# Reshaping a minibinder against a DUF501 protein

The binder covered a mixed surface of hydrophobic side chains and arginines, spread over the loops, strands and helices of a DUF501 domain-containing protein from Oceanospirillaceae. This 71-residue minibinder made contact mainly through its second helix and the following loop. Every structure and binding effect described here was computed, and none was measured.

Target sequence: MHRFDTRRQVPTPQQLELIEQQIGREPRGIEAVACATDTGLPLVLQMRTLVADQPFPTLYWLSGRDLCRAIGRIEDSGWVKQIEQALQEDDELRATYLAQQQRYVDKRWQLMRDEDRQRIEQLGFSDLFDRYGIGGIAQWDKVRCLHMQYAHWLAEGDNIIGERLEQEFSLSKQAYRL

Starting binder: MFDISEEEIEKLKKKKGDYFEFVVAAVELFGLPEHFSHDPEEKRAIYAYLTLYFAEKGDDEKAREYYKKLQ

Structure prediction before any mutation:
């Protein structure tokens, strides 16, 4: 468990300024801040599923710049390959993760604006939002991107990959400036 | 002119489905984020795809930027 603020809130003007600094451009397509530090620094963004009629299946975007860099170093160390091997070798772990993938897909549909759901259906994109899970992957037993796994865990706690990242590296126990 | 195998890109598009379109959407929203892939081979494919995408779009500056990432 982490102690960051997971209340879903439309970004404040101050948070929008921080997000712009974090991503290096004007923020677009943000539904809410899904996780912030106790000082209000955004760490996870809930993303709109359509941006300019373009489908965007990534529900939770990790925005914290220092946190993204820390996770990048973990990715460079070969950790993703190790956890993907564990998923192949441990049926209980894999079943847990596959169930979490399905709940992620369900949650993305649940959080979708009614107008976006209608537009997605009109444009013929409904199948995309059923097939693509965490990190935009169609093979749900893969991990690909630790940023998206950890963002999901921060926002909802329902991600065994992010949970293991926290257990091993204590990422939520560090101070983040941006 | 970029030295990129279009046959290799088409093979990856078949394997990954709509993933590269999602990458383009993410790049438009966030720039070149660290979020895309740890896998060196997949990273190389992403950079190749983005190079061709932006070259076709006429954004030579971005195309050259991503081409540099291939090495």
């Amino acid at each position: 468990m982490h102690r960051f603020d997971t209340r879903r809130q439309v970004p404040t003007p101050q948070q929008l300024e921080l997000i712009e600094q974090q991503i290096g451009r004007e923020p677009r397509g943000i539904e809410a801040v899904a996780c912030a530090t106790d000082t209000g620094l955004p760490l996870v963004l809930q993303m709109r599923t359509l941006v300019a009629d373009q489908p965007f299946p990534t529900l939770y975007w990790l925005s914290g710049r220092d946190l993204c860099r820390a996770i990048g170093r973990i990715e460079d160390s070969g950790w993703v390959k190790q956890i993907e091997q564990a998923l192949q070798e441990d049926d209980e772990l894999r079943a847990t993760y596959l169930a979490q993938q399905q709940r992620y897909v369900d949650k993305r549909w649940q959080l979708m604006r009614d107008e976006d759901r209608q537009r997605i259906e009109q444009l013929g994109f409904s199948d995309l939002f059923d097939r693509y899970g965490i990190g935009g992957i169609a093979q749900w037993d893969k991990v690909r991107c630790l940023h998206m796994q950890y963002a999901h865990w921060l926002a909802e706690g329902d991600n065994i990959i992010g949970e293991r990242l926290e257990q091993e590296f204590s990422l939520s126990k560090q101070a983040y400036r941006l | 002119m970029f030295d990129i195998s279009e046959e290799e890109i088409e093979k990856l598009k078949k394997k990954k489905g709509d993933y590269f379109e999602f990458v383009v959407a993410a790049v438009e929203l966030f720039g070149l984020p660290e979020h895309f892939s740890h896998d060196p081979e997949e990273k190389r494919a992403i950079y190749a795809y983005l190079t061709l995408y932006f070259a076709e779009k006429g954004d030579d500056e971005k195309a050259r930027e991503y081409y540099k990432k291939l090495q």

Each variant added mutations to the running best, initially the starting binder, and was compared with it.

## 1. p.Leu29Ile and p.Glu34Ser

This variant ranked worse. In helix 2, Leu29 had rested against target Arg28, Val51 and Phe56; isoleucine, which branches nearer the backbone, traded Arg28 for Met47. Ser34 lost the loop glutamate's faint contact with target Arg69. Either mutation could have been responsible.

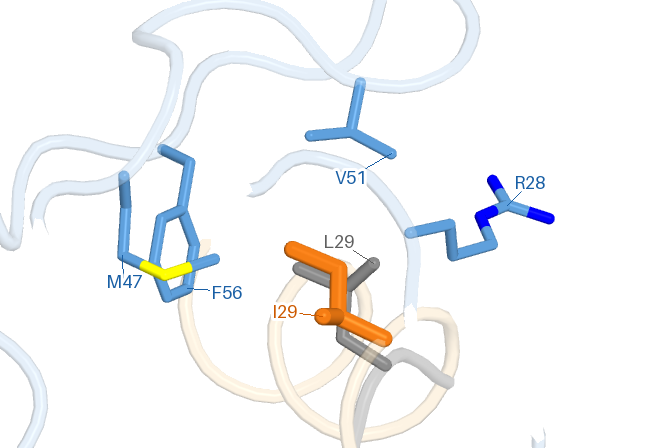
Binder p.Leu29Ile beside target Arg28, Met47, Val51 and Phe56, with the old side chain gray, the new one orange and target residues blue. These views use one predicted model apiece and draw its polar contacts as dashes; the description keeps to bonds found in a majority of the models.

## 2. p.Glu28Leu and p.Phe30Gly

Computed binding fell sharply, and the binder could not be placed reliably. Glu28 had hydrogen-bonded through its backbone to target Arg28, while Phe30 lay among target Ile23, Met47, Phe56 and Trp61. Glycine removed the ring and may have loosened helix 2, though neither mutation was isolated.

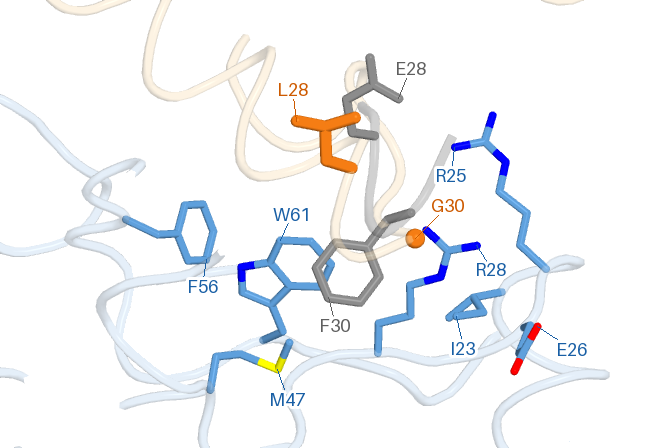
Binder p.Phe30Gly and p.Glu28Leu with target Ile23, Arg28, Met47, Phe56 and Trp61.

## 3. p.Ala26Glu and p.Phe30Tyr

The pair was predicted to weaken binding greatly, leaving the pose uncertain. Ala26 had nestled against target Phe56 and Trp61, which Phe30 also touched. A larger, charged side chain and an added hydroxyl may both have suited this nonpolar patch poorly.

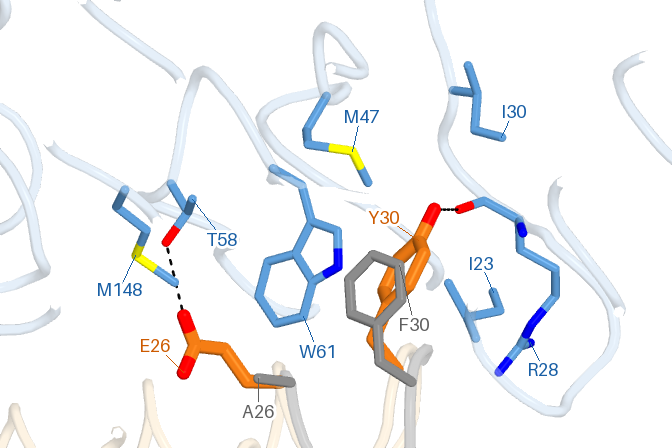
Binder p.Phe30Tyr and p.Ala26Glu near target Ile23, Met47 and Trp61.

## 4. p.Gly17Met and p.Phe22Arg

Computed binding went down. Phe22 had fitted against target Pro57, Leu128 and Tyr132, whereas arginine only grazed the last two, suggesting a poor match for hydrophobic surroundings. Met17 lost glycine's slight contact with target Tyr132. The binder also shifted, and its Asp18 stopped leaning on target Leu128 and Tyr132.

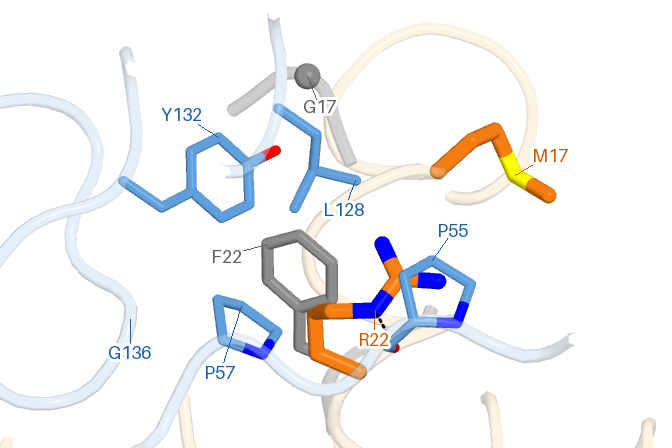
Binder p.Phe22Arg and p.Gly17Met with target Pro57, Leu128 and Tyr132.

## 5. p.Tyr19Asn and p.Glu21Ala

These helix 2 mutations ranked worse. Tyr19 had lain against target Arg144, but the shorter asparagine hardly reached it. Ala21 gave up a marginal contact with target Gln54. Losing an aromatic ring beside arginine was a plausible, unproven cause.

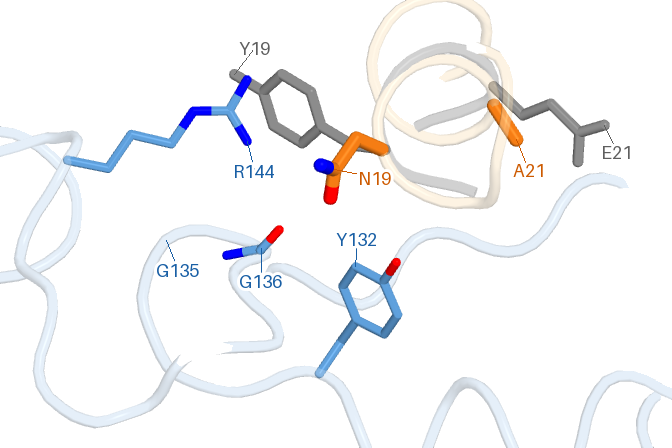
Binder p.Tyr19Asn and p.Glu21Ala with target Tyr132, Gly136 and Arg144.

## 6. p.Phe30Gln

Glutamine was predicted to weaken binding, and no dependable pose emerged. Its polar amide probably made a poor substitute for the ring among target Ile23, Met47, Phe56 and Trp61.

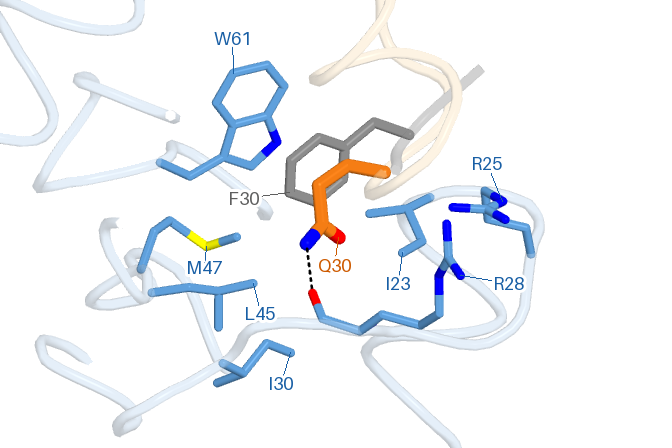
Binder p.Phe30Gln near target Ile23, Met47 and Trp61.

## 7. p.Phe30Ala

Computed binding stayed about level, and the mutation was not kept. Of phenylalanine's partners, alanine retained only target Trp61. However, binder Leu32 moved against target Ile23 and Trp61, and the Val27 backbone bonded to target Arg25. These gains may have compensated, making a small, helix-friendly residue tolerable where glutamine was not.

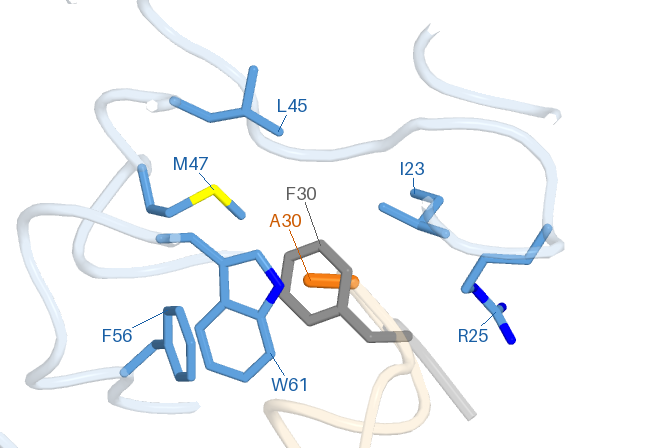
Binder p.Phe30Ala with target Ile23, Met47, Phe56 and Trp61.

## 8. p.His38Ser

Serine was predicted to strengthen binding, and this variant became the running best. In the loop, His38 had rested against target Val80 and Arg144. Ser38 touched target Glu75 and Val80, and hydrogen-bonded to the Arg144 backbone through both its own backbone and its hydroxyl. The smaller side chain probably let the chains approach more closely.

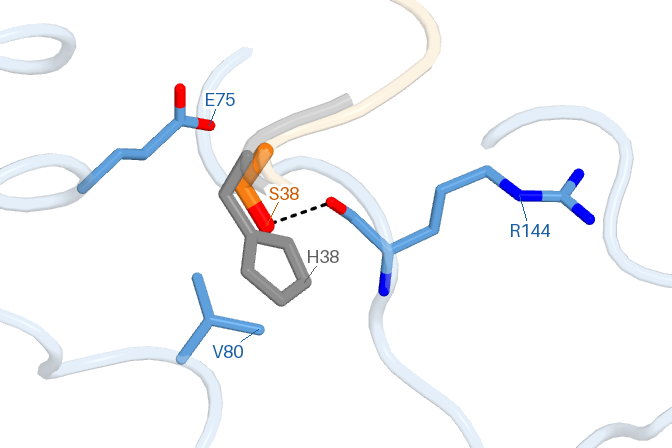
Binder p.His38Ser beside target Glu75, Val80 and Arg144.

## 9. p.Lys16Arg and p.Leu29Lys

This variant ranked far worse, with no trustworthy placement. Arg16, in helix 1, preserved a positive charge that had sat near target Arg144. Lys29 put another where leucine had met target Arg28, Val51 and Phe56. Repulsion and lost hydrophobic contact may have contributed.

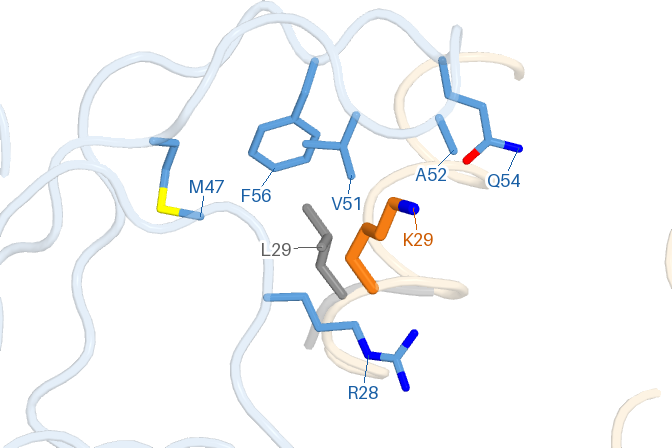
Binder p.Leu29Lys near target Arg28, Val51 and Phe56.

## 10. p.Leu29Ser and p.Phe36Met

Computed binding declined. Ser29 formed a backbone hydrogen bond with target Arg28 but surrendered leucine's nonpolar contacts, a possible cause. Met36 still met target Trp61, as phenylalanine had, while neighboring His35 lost its interactions with target Leu62 and Met148.

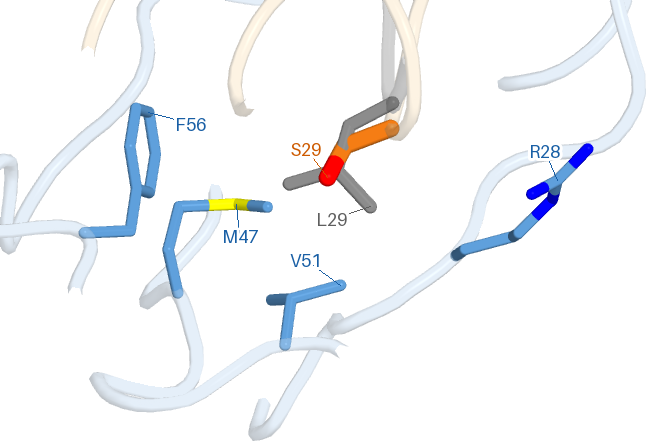
Binder p.Leu29Ser with target Arg28, Val51 and Phe56.

## 11. p.Ala26Leu

Leucine was predicted to weaken binding severely, and the pose became unreliable. Since leucine is nonpolar, the likely problem was size: the space against target Phe56 and Trp61 seemed to fit little more than alanine's methyl group. That also agreed with the earlier glutamate variant.

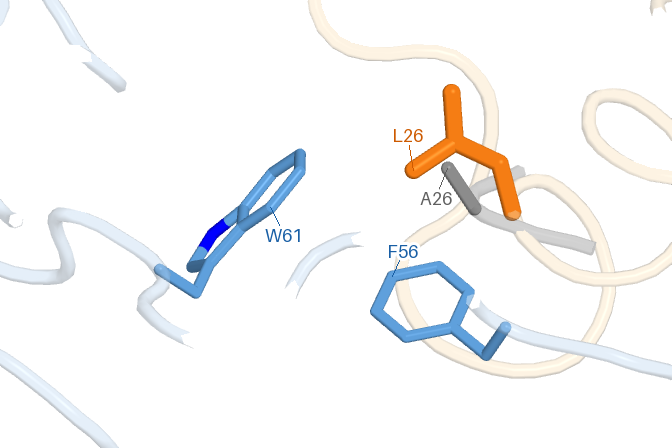
Binder p.Ala26Leu beside target Phe56 and Trp61.

## 12. p.Val24Thr

Computed binding dropped steeply. Neither valine nor threonine at this helix 2 position touched the target consistently, although binder Asp18 lost a hydrogen bond to target Tyr132. The contacts did not explain so large an effect.

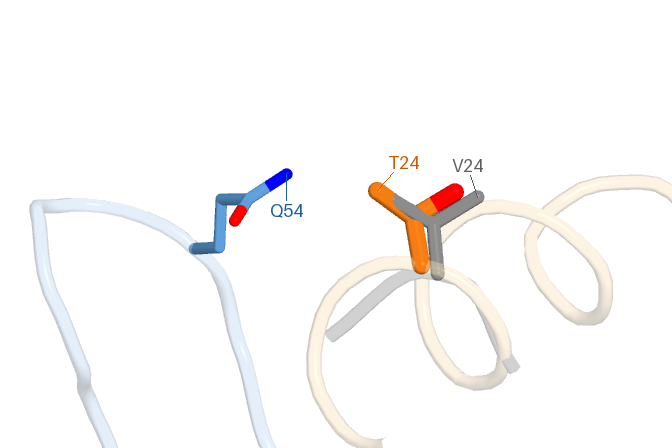
Binder p.Val24Thr with target Gln54.

## 13. p.Asp18Gln and p.Ser38His

The combination ranked worse. Asp18 had formed a salt bridge with target Arg131 and hydrogen bonds with Tyr132; neutral glutamine instead bonded to the target backbone at Gly124 and Leu128. Restoring His38 removed the backbone-to-backbone bond with target Arg144. Binder Phe22 also left target Leu128 and Tyr132. Both mutations may have cost something.

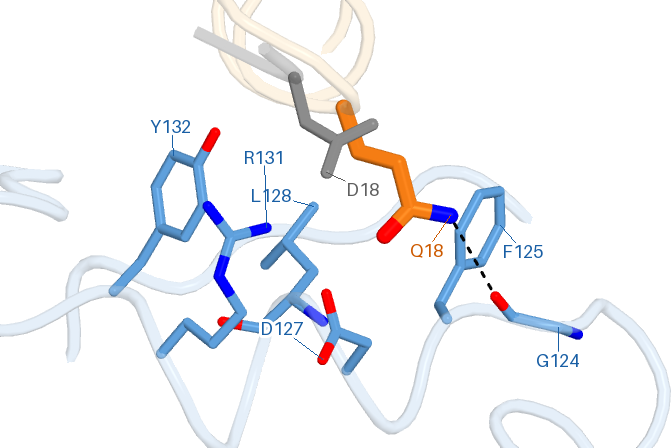
Binder p.Asp18Gln with target Gly124, Leu128, Arg131 and Tyr132.

## 14. p.Tyr19Phe and p.Lys62Leu

Computed binding went up, and both mutations joined Ser38 in the running best. Phe19 kept a ring against target Arg144. In helix 4, Lys62 had been close to target Arg25; leucine only brushed it and presumably relieved the repulsion. Meanwhile, the backbones of binder Leu29 and Phe30 gained hydrogen bonds to target Arg28, and Leu29 moved from target Phe56 toward Gln54. Neither mutation could be credited alone.

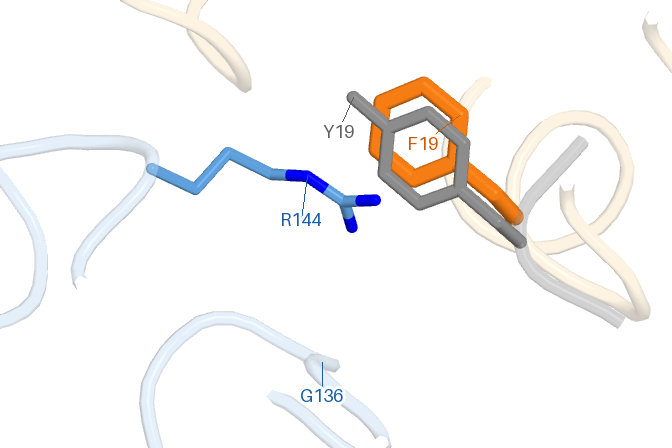
Binder p.Tyr19Phe beside target Gly136 and Arg144.

## 15. p.Leu32Asp and p.His35Gln

These loop mutations were predicted to weaken binding. Leu32 had covered target Met47, Phe56 and Trp61, whereas aspartate scarcely reached Trp61, probably because charge suited that patch poorly. Gln35 engaged target Trp61 and His147 more fully than histidine had, but binder Leu29 and Phe30 lost their bonds to target Arg28.

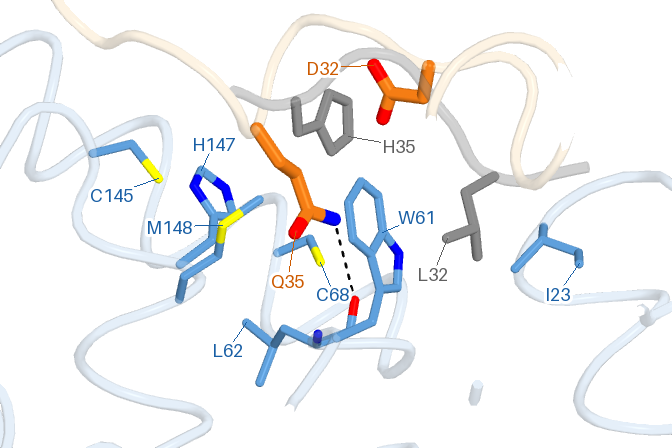
Binder p.His35Gln and p.Leu32Asp with target Trp61, Leu62 and His147.

## 16. p.Glu28Asp and p.Pro33Ala

This variant ranked worse. Asp28 preserved the backbone bond to target Arg28. Pro33 had sat against target Ile23 and Trp61, but alanine merely skimmed Ile23 and Arg25, and binder Phe36 lost target Phe56. Proline's rigid ring may have supplied both contact and loop shape.

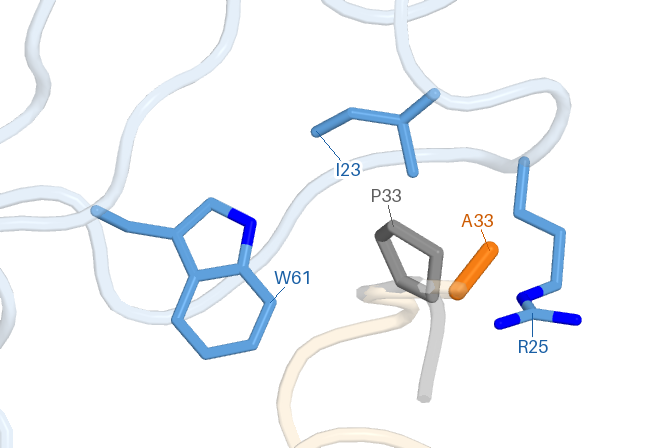
Binder p.Pro33Ala near target Ile23, Arg25 and Trp61.

## 17. p.Glu28Asp

Alone, this mutation left computed binding essentially unchanged and was not retained. The bond to target Arg28 came from the binder's backbone, so it survived a shorter side chain. This pointed to p.Pro33Ala as the main cause of the preceding loss.

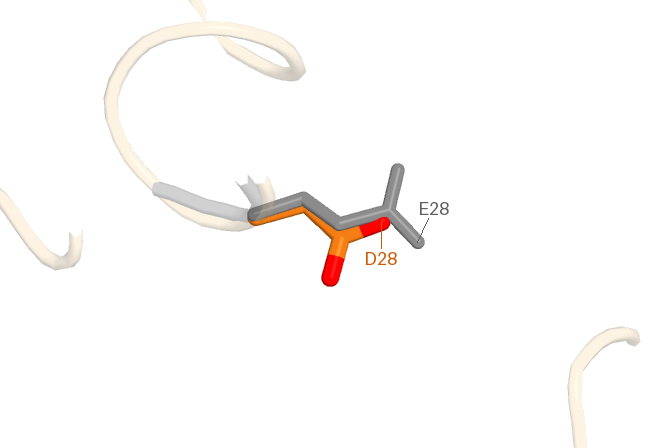
Binder p.Glu28Asp, with no target residue close enough to be drawn.

## 18. p.Ala25Val

Valine ranked about the same, so the running best stood. Ala25, in helix 2, had lightly touched target Pro55 and Phe56. Valine made fuller contact with target Gln54 and Phe56, without an evident predicted benefit.

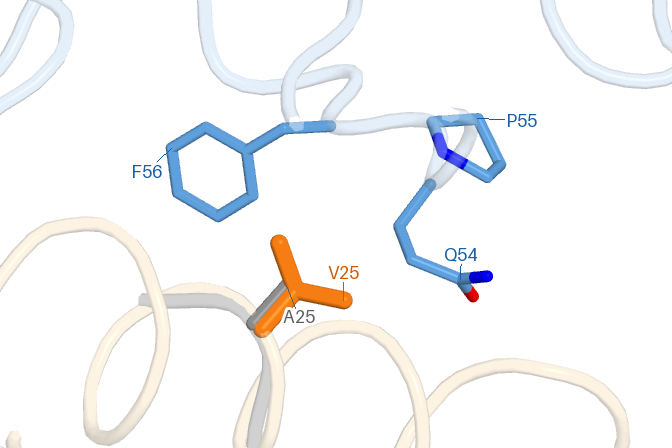
Binder p.Ala25Val beside target Gln54, Pro55 and Phe56.

## What this target wanted

The best design came from variant 14 and carried p.Tyr19Phe, p.His38Ser and p.Lys62Leu. It ranked far better than the start, with a confidently predicted interface.

Final binder: MFDISEEEIEKLKKKKGDFFEFVVAAVELFGLPEHFSSDPEEKRAIYAYLTLYFAEKGDDELAREYYKKLQ

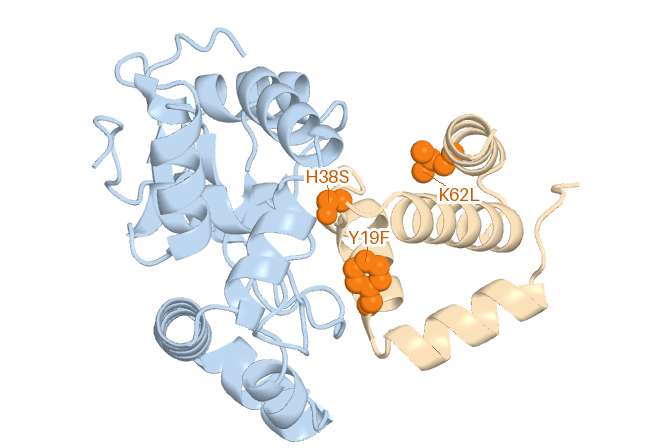
The final complex, with the target pale blue, the binder pale orange and the side chains that differ from the start as orange spheres.

The predictions favored nonpolar cover for the target surface around Ile23, Met47, Val51, Phe56 and Trp61, supplied by binder Leu29, Phe30, Leu32, Pro33 and Phe36. Position 26 needed to stay small, while position 30 tolerated alanine. Nearby, the binder's backbone bonded to target Arg25 and Arg28.

Along the rest of the interface, they favored Phe22 against target Pro57, Leu128 and Tyr132, and acidic Asp18 beside target Arg131. Target Arg144 was met by an aromatic ring at binder position 19, a small hydrogen-bonding serine at 38 and a salt bridge from Glu42. A neutral residue at 62 may also have helped near target Arg25.

The predictions argued against bulk at binder position 26, threonine at 24, glutamine at 30 and loss of Pro33. Polar or charged replacements at 22, 29 and 32 also fared poorly, although these were tested only alongside other mutations.